A nanobody against a Paraburkholderia methyltransferase, one substitution at a time

Target, a methyltransferase from Paraburkholderia (possibly one domain of it): MKDGQIDANLRALYRALRPGGILGVEEHRARPGTALQQMIDTGYVTKDYVIEHAKAAGFTLSGRSEINADTRDTKDYPHGVWSLPSTYTGGDVDRARYAAIGESDRMTLKFVKAQ
Starting nanobody: QVQLVESGGGSVQAGGSLRLSCAASGNISSNVIYGWFRQAPGKEREGVAALLTRYGTTYYADSVKGRFTVSLDNAKNTVYLQMNSLKPEDTALYYCAAIHSGFFAFPGGGFGYAYWGQGTQVTVSA

The two are predicted to dock like this:
Amino acid sequence: MKDGQIDANLRALYRALRPGGILGVEEHRARPGTALQQMIDTGYVTKDYVIEHAKAAGFTLSGRSEINADTRDTKDYPHGVWSLPSTYTGGDVDRARYAAIGESDRMTLKFVKAQ
Amino acid sequence: QVQLVESGGGSVQAGGSLRLSCAASGNISSNVIYGWFRQAPGKEREGVAALLTRYGTTYYADSVKGRFTVSLDNAKNTVYLQMNSLKPEDTALYYCAAIHSGFFAFPGGGFGYAYWGQGTQVTVSA
């Protein structure tokens, strides 16, 4: 996620959708309270950040799920979320550790454009 | 890193059925989200169906509800679109698309989807 474009992108998407349209979010979850710069640097974003910005664009939160949660994801890697499978940005460094973690801890959210 | 190949398109008379297939290969996340989109000549691409594989949720555009069904064969990484009661207005180039993570919209034009097939033509004659 690139800072400075999320609100513009969300507002453009909101304008393009008809009432009843869906915004889905499947995103790497940061610990609550993670600062914006750290989110940019690591590729993890907080659930609150996503909800706040989607609501500011006009969307209504209509659902959430923990189906893609992963408590093994410590979120503290030198190459951010891209250290994990299948990206492995660190190459062979700590590869067995990252393989044992698997895919990142993710939020699953659904928003609607209500009328 | 994901490749999508559509098949199953063709010509049918109104009222007929077709089943489209989308074979996915490459580094596919267990939480992949698939979408089917279509584009008729002179129109913008529009979402037809979506499947959130881990959650099991499906979405359909109002124009196809009750007629189209999306499904997944997880063992084959193949997504299907069963199209029944076809109408001339269903004539379009149909695309399969996928996203592993991020923001996506439905029925939108495909915002957020990172991987796309080349499309398969469906033609429905009166």

Residues are numbered sequentially along each chain as shown. Every structure and every verdict on binding here is computed, not measured, so whether any of these proteins really binds is unknown.

The site on the target centers on a strand running from Gly21 to His28. On one side lies a greasy patch formed by Ile6, Leu10, Leu13, Leu23, Val25 and Val50. On the other is a more polar edge with Asn68, Glu103, Arg106 and Lys110. The starting nanobody lays its third loop (CDR3) along the strand. Backbone hydrogen bonds pair its Gly102, Phe104 and Phe106 with target Glu26, Gly24 and Ile22, while Phe103 fills the greasy patch. The first loop (CDR1) meets Glu103, Asn68 and Arg106, and the second (CDR2) reaches Ile67, Asn68, Ile22 and Lys110.

Each mutant below is compared with the incumbent, the best design so far.

What happens if glycine 102 to alanine is combined with phenylalanine 104 to serine? Both residues sit in CDR3. Gly102 makes backbone hydrogen bonds to Glu26 and Glu27; Phe104 pairs with the backbone of Gly24 and rests its ring there.
Result: predicted affinity decreases sharply, and the starting design remains the incumbent. The model no longer finds a trustworthy placement, so there are no new contacts to read. Losing the aromatic ring at 104 may contribute, but the pair can't be separated here.

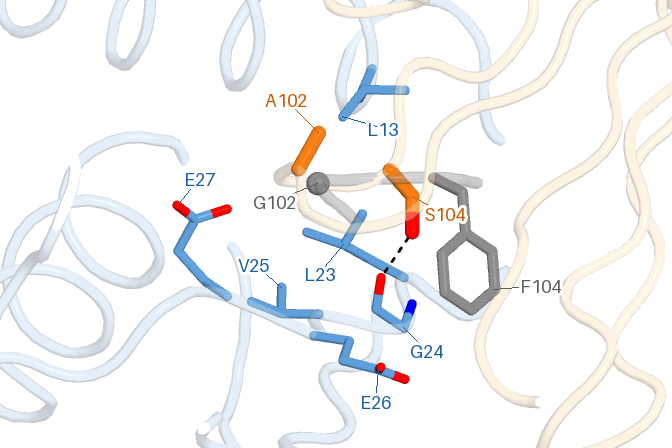
Glycine 102 to alanine and phenylalanine 104 to serine, with the old side chains gray, the new ones orange and target residues including Gly24, Glu26 and Glu27 blue. Only one of the repeated predictions is pictured each time, with dashes for its possible hydrogen bonds; a bond that most other predictions lack is treated as absent in the text.

What if phenylalanine 104 becomes tyrosine instead? The ring lies over Gly24, and the residue's backbone pairs with the same glycine.
Result: this mutant is more likely to bind, by the model, and becomes the incumbent. Tyr104 keeps both contacts with Gly24. Elsewhere, binder Asn31 gains a hydrogen bond to Asn68 and Phe103 touches Glu27. Tyrosine keeps the aromatic ring and adds a polar hydroxyl, which may suit this strand, though no new contact at 104 itself shows how.

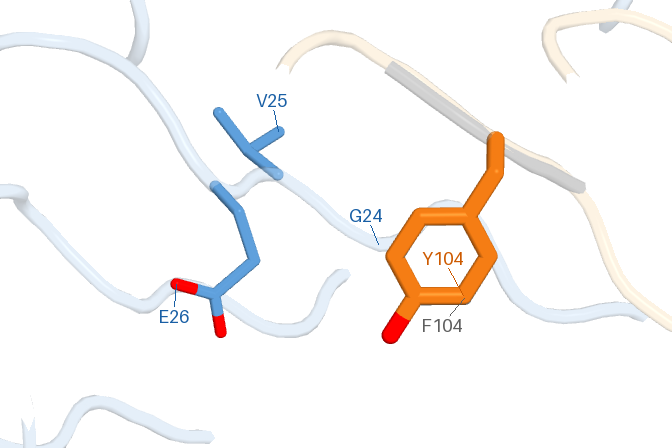
Phenylalanine 104 to tyrosine, beside target residues Gly24, Val25 and Glu26.

Can tyrosine 55 to arginine pay off alongside tyrosine 104 to phenylalanine? Tyr55, in CDR2, hydrogen-bonds to Ser65 and packs against Ser65, Ile67 and Thr108. Tyr104 covers Gly24 and pairs with its backbone.
Result: predicted affinity decreases, and neither substitution is kept. Arg55 still lies against Ile67 and Phe104 retains its Gly24 contacts. Binder Arg54 gains a hydrogen bond to the backbone of Ile67, but Asn31 loses its bond to Asn68 and Phe103 its touch on Glu27. The loss fits tyrosine being preferred at 104, though this pair alone doesn't prove it.

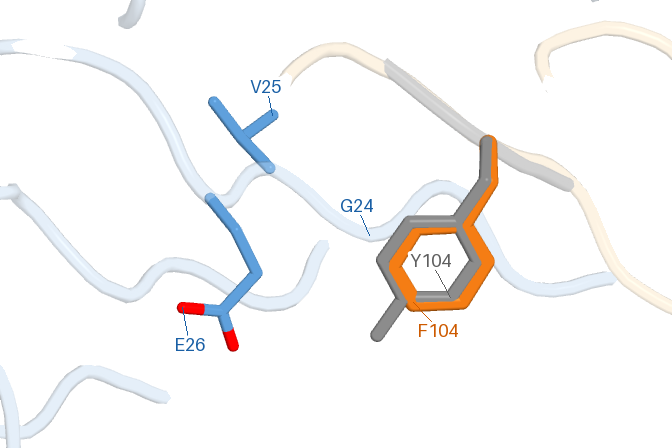
Tyrosine 104 to phenylalanine, with target residues Gly24, Val25 and Glu26.

Does glycine 102 to histidine work? In the incumbent, this small CDR3 residue pairs backbone to backbone with Glu26.
Result: the mutant is much less likely to bind, by the model, so the incumbent stands. No reliable placement emerges. The likeliest reason is size: histidine brings a bulky side chain where glycine has none.

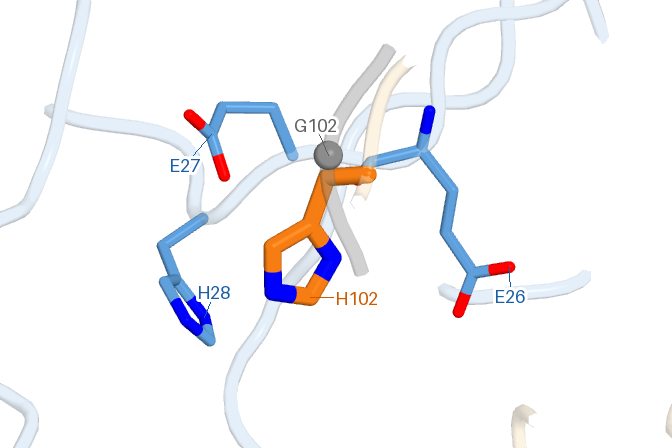
Glycine 102 to histidine, near target residues Glu26, Glu27 and His28.

How about asparagine 31 to aspartate, a change of similar size that adds a negative charge? Asn31, in CDR1, hydrogen-bonds to Asn68 and packs against it.
Result: a large drop in predicted affinity; the substitution is dropped. Asp31 forms a salt bridge with Arg106 but also sits close to Glu103, which is negative too. Binder Asn27 loses Ser86, and Ser101 loses its hydrogen bond to His28. Repulsion from Glu103 probably costs more than the salt bridge returns.

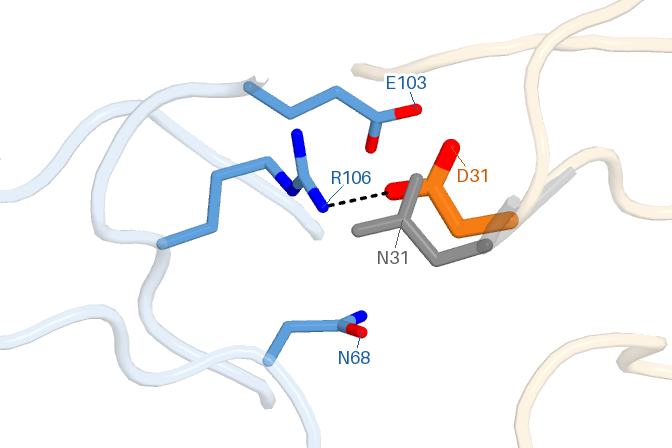
Asparagine 31 to aspartate, with target residues Asn68, Glu103 and Arg106.

What do serine 101 to proline and tyrosine 104 to leucine do together? Ser101 hydrogen-bonds to His28, and Tyr104 both covers Gly24 and pairs with its backbone.
Result: the model rates this mutant far less likely to bind, and the incumbent is unchanged. The predicted pose can't be trusted. Proline can't offer the hydrogen bond that serine's side chain makes, and leucine has no aromatic ring; either could matter, and the pair doesn't say which.

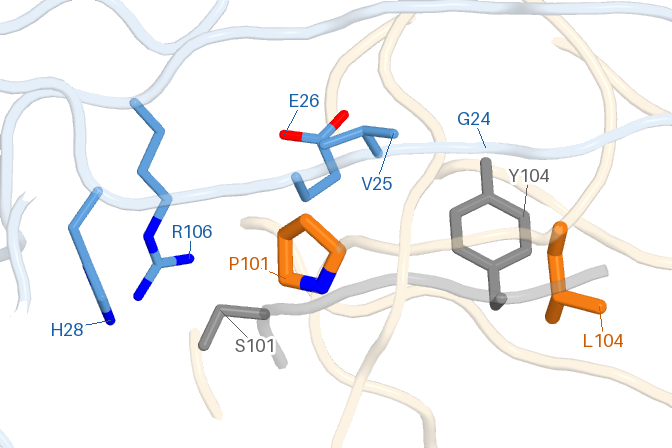
Serine 101 to proline and tyrosine 104 to leucine, the mutant laid onto the earlier design's pose, with target residues including Gly24, Glu26 and His28.

What about serine 30 to arginine together with asparagine 31 to glutamine? Ser30 hydrogen-bonds to Glu103 through both backbone and side chain, while Asn31 bonds to Asn68 and packs against it.
Result: predicted affinity increases, and both substitutions are carried forward. Arg30 keeps the backbone bond to Glu103. Gln31 packs on Asn68 and Arg106 and hydrogen-bonds to Arg106. Binder Arg54 also bonds to the backbone of Ile67, though Phe103 leaves Glu27. Glutamine is longer than asparagine yet still neutral, which may help it reach Arg106; how much each substitution contributes is unknown.

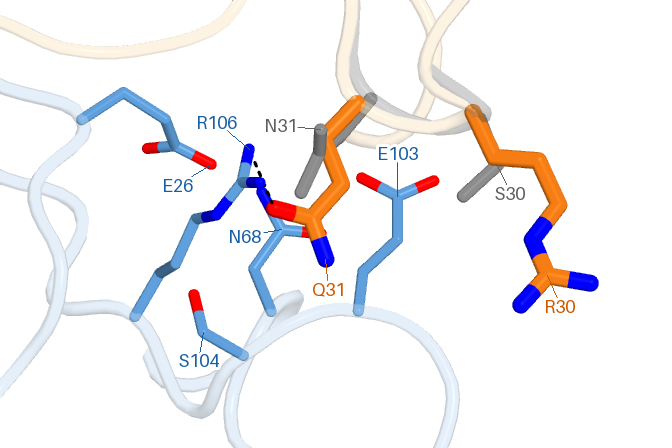
Serine 30 to arginine and asparagine 31 to glutamine, with target residues including Asn68, Glu103 and Arg106.

Glu26 and Glu27 are both negative, so could glycine 102 to lysine exploit them? Gly102 still pairs with the backbone of Glu26.
Result: predicted affinity falls a long way, and the incumbent holds. Again there is no dependable pose. Whatever attraction the positive charge might offer, it apparently doesn't make up for the added bulk.

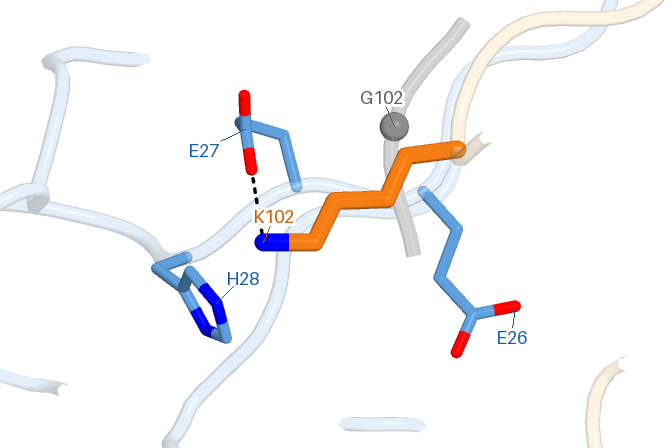
Glycine 102 to lysine, near target residues Glu26, Glu27 and His28.

What does tyrosine 55 to arginine do by itself? Tyr55 now packs on Ser65 and Ile67.
Result: almost nothing changes in predicted affinity, and the substitution isn't adopted. Arg55 keeps Ile67 and gives up Ser65. This looks like a tolerant spot at the edge of the interface, where an aromatic ring isn't essential.

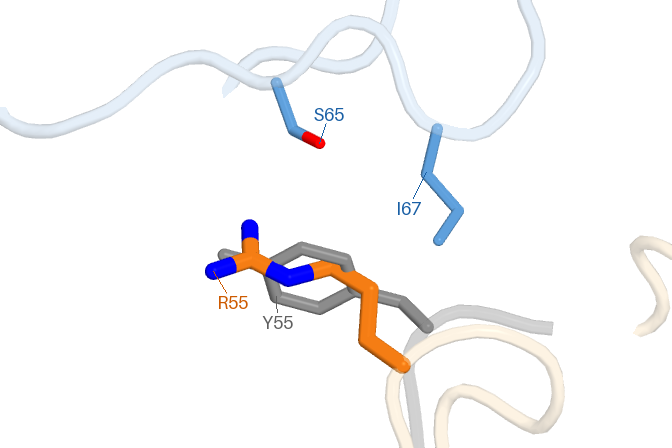
Tyrosine 55 to arginine, with target residues Ser65 and Ile67.

Could arginine succeed at position 102, replacing the glycine that pairs with Glu26?
Result: no; the mutant is far less likely to bind, by the model, and the incumbent remains. The placement is too uncertain to interpret. Arginine is large as well as positive, so bulk is again the simplest explanation.

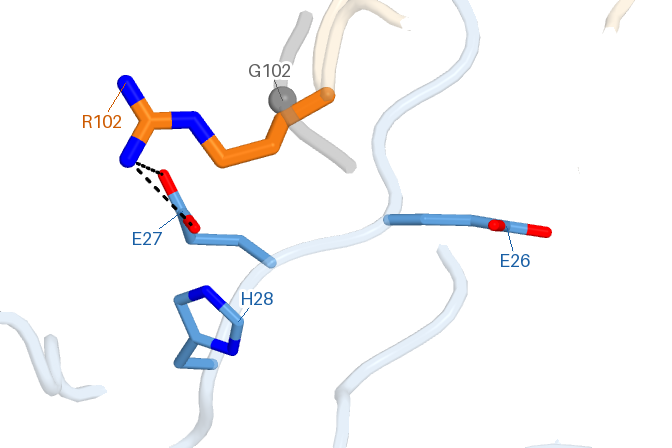
Glycine 102 to arginine, near target residues Glu26, Glu27 and His28.

What if serine 101 becomes phenylalanine while glycine 102 becomes asparagine? Ser101 hydrogen-bonds to His28, and Gly102 pairs with the backbone of Glu26.
Result: predicted affinity drops heavily, so neither is kept. No pose is clear enough to describe. Both substitutions add bulk to this stretch of CDR3, which may be the trouble, but their effects can't be told apart.

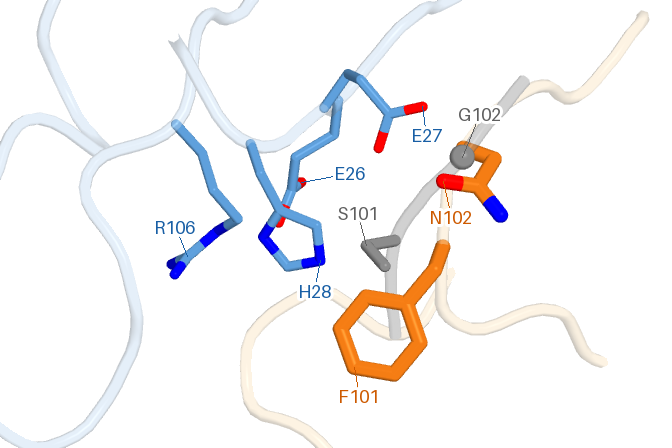
Serine 101 to phenylalanine and glycine 102 to asparagine, with target residues including Glu26, His28 and Arg106.

How does the design take tyrosine 55 to glycine plus phenylalanine 106 to isoleucine? Tyr55 packs on Ser65 and Ile67; Phe106, in CDR3, pairs with the backbone of Ile22.
Result: this mutant is less likely to bind, by the model, and is set aside. Gly55 makes only marginal contact with Ile67. Ile106 keeps its backbone pairing, and Tyr104 gains Val25. Losing the aromatic ring at 106 is one possible cause, but the paired change at 55 clouds the answer.

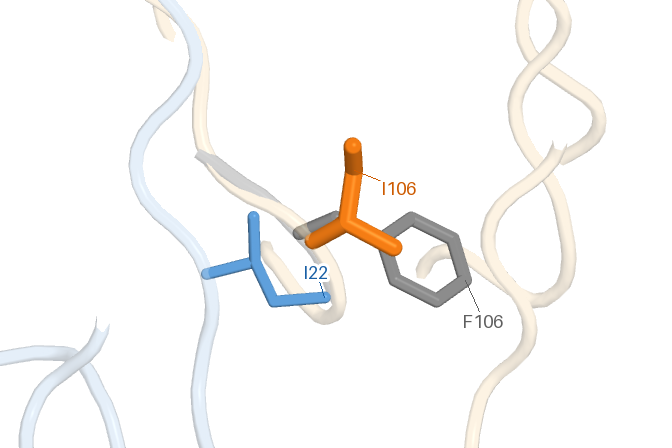
Phenylalanine 106 to isoleucine, beside target residue Ile22.

Next, arginine 54 to threonine with glycine 108 to phenylalanine: what follows? Arg54, in CDR2, hydrogen-bonds to the backbone of Ile67, while Gly108, in CDR3, makes only slight contact with Leu17.
Result: predicted affinity decreases greatly, and the incumbent stays. Thr54 packs on Ile67 and Thr108, but Phe108 finds no lasting partner on the target. Tyr55 trades Ile67 for Lys110, and Gln31 loses Arg106. Threonine is too short to reach as arginine does, and an exposed phenylalanine is rarely welcome; either may be to blame.

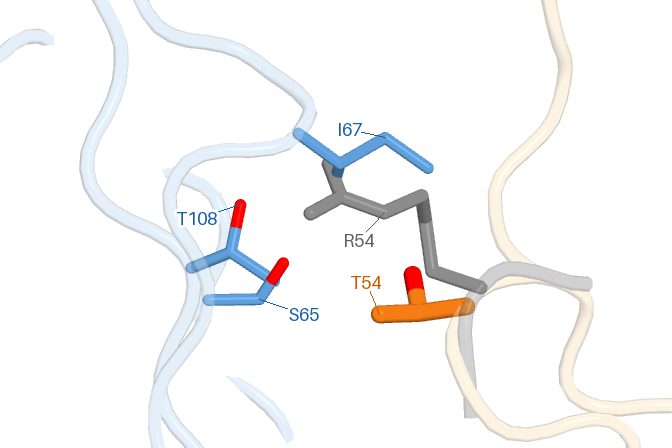
Arginine 54 to threonine, the old binder laid onto the new pose, with target residues Ser65, Ile67 and Thr108.

Is an aromatic ring needed in the greasy patch, or will phenylalanine 103 to leucine do? Phe103 packs against Ile6, Leu10, Leu23, Val25 and Val50.
Result: predicted affinity is essentially level, and phenylalanine is retained. Leu103 touches only Leu10 and Val25, as its smaller size would suggest. Since it is still greasy, it may suit the patch well enough to offset the lost contacts.

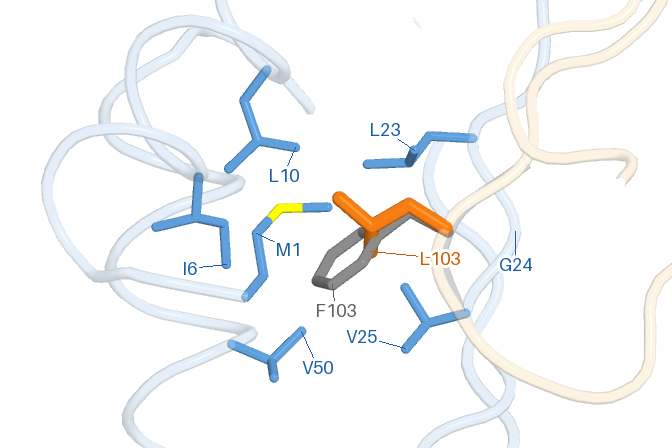
Phenylalanine 103 to leucine, with target residues including Ile6, Leu10, Leu23, Val25 and Val50.

Does the same swap, phenylalanine to leucine, work at position 106? Phe106 pairs with the backbone of Ile22.
Result: here the mutant becomes far less likely to bind, by the model, and is rejected. Leu106 preserves the backbone pairing, and the one contact lost is Tyr59 against Lys110. That hardly accounts for so large a drop. An aromatic side chain seems to matter at 106, for reasons the contacts don't reveal.

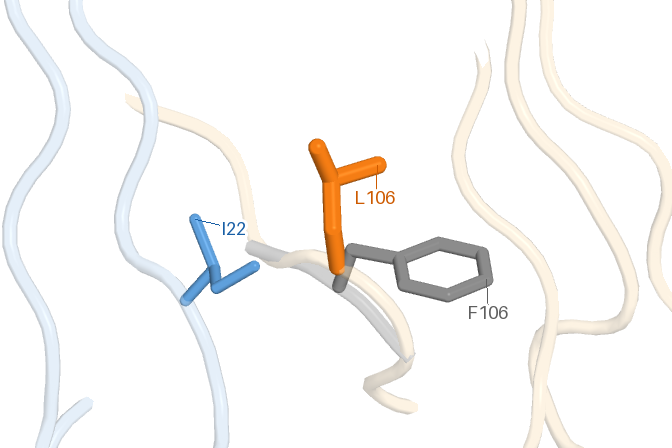
Phenylalanine 106 to leucine, beside target residue Ile22.

Would isoleucine 33 to lysine gain from the negative charge of Glu26? Ile33, in CDR1, only grazes that residue.
Result: predicted affinity decreases, and isoleucine stays. Lys33 does form a salt bridge with Glu26, and Arg30 gains contacts with Asn68 and Glu103. However, Asn27 loses Ser86, Arg54 loses the backbone of Ile67, and Tyr59 loses Lys110. The new charge pair probably doesn't repay those losses.

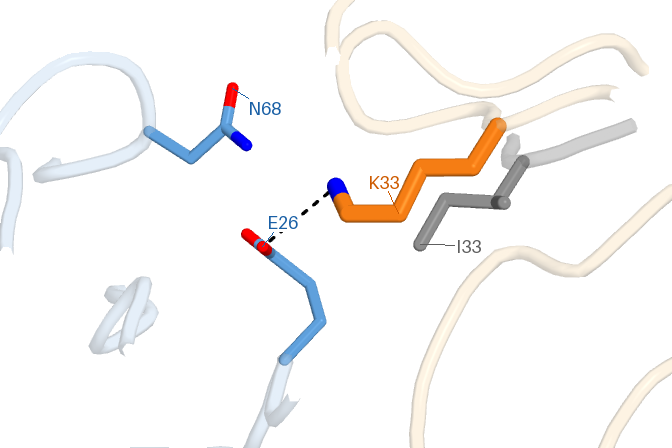
Isoleucine 33 to lysine, with target residues Glu26 and Asn68.

Finally, what does tyrosine 55 to serine do, trading a large ring for a small polar side chain? Tyr55 packs on Ser65 and Ile67.
Result: the mutant is more likely to bind, by the model, and becomes the incumbent. Ser55 itself has only a faint contact with Ile67. Meanwhile, Arg30's side chain bonds to the backbones of Asn68 and Glu103 and packs on Glu103, while Gln31 lets go of Arg106. The benefit may be indirect, through Arg30, since position 55 gains nothing of its own.

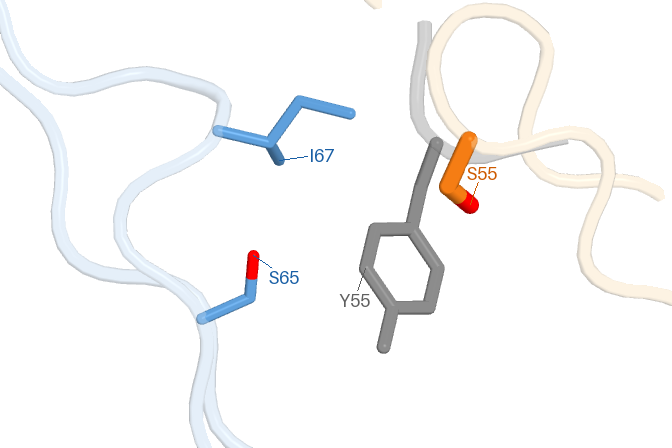
Tyrosine 55 to serine, with target residues Ser65 and Ile67.

That last mutant is the best design overall. It carries arginine 30, glutamine 31, serine 55 and tyrosine 104, and its predicted affinity is much higher than the starting design's.

Final nanobody: QVQLVESGGGSVQAGGSLRLSCAASGNISRQVIYGWFRQAPGKEREGVAALLTRSGTTYYADSVKGRFTVSLDNAKNTVYLQMNSLKPEDTALYYCAAIHSGFYAFPGGGFGYAYWGQGTQVTVSA

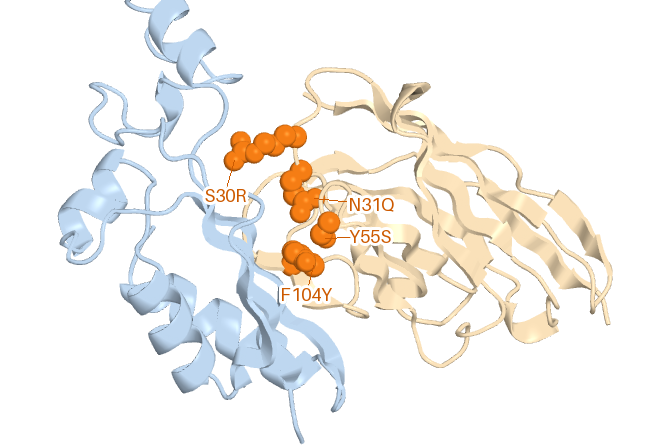
The whole final complex, with the target pale blue, the binder pale orange and the side chains that differ from the start as orange spheres.

What does this target want from a binder? Above all, the predictions favor a CDR3 that lies cleanly along the Gly21 to His28 strand. Position 102 should stay glycine: histidine, lysine and arginine each cost heavily on their own, and alanine and asparagine fared no better in pairs. Position 104 favors an aromatic side chain, tyrosine over phenylalanine; serine and leucine did badly there, though only alongside other substitutions. Position 106 favors phenylalanine, with leucine a clear mistake in the model's eyes and isoleucine doubtful. Position 103 needs a greasy side chain for the patch around Leu10 and Val25, and leucine serves about as well as phenylalanine.

At the polar edge, charge needs care. Near Glu103, the predictions favor a neutral side chain at 31 and disfavor aspartate. Arginine at 30 looks suitable, and in the final model it forms a salt bridge with Glu103, but it was only introduced together with glutamine 31. Isoleucine at 33 is preferred to lysine, despite Glu26 nearby. Position 55 is forgiving: serine is favored, arginine is neutral, and glycine remains unresolved. Serine 101, arginine 54 and glycine 108 are best left alone for now, since changes there failed only in combination. The broader lesson is that a new salt bridge isn't enough if it brings like charges together or costs contacts elsewhere.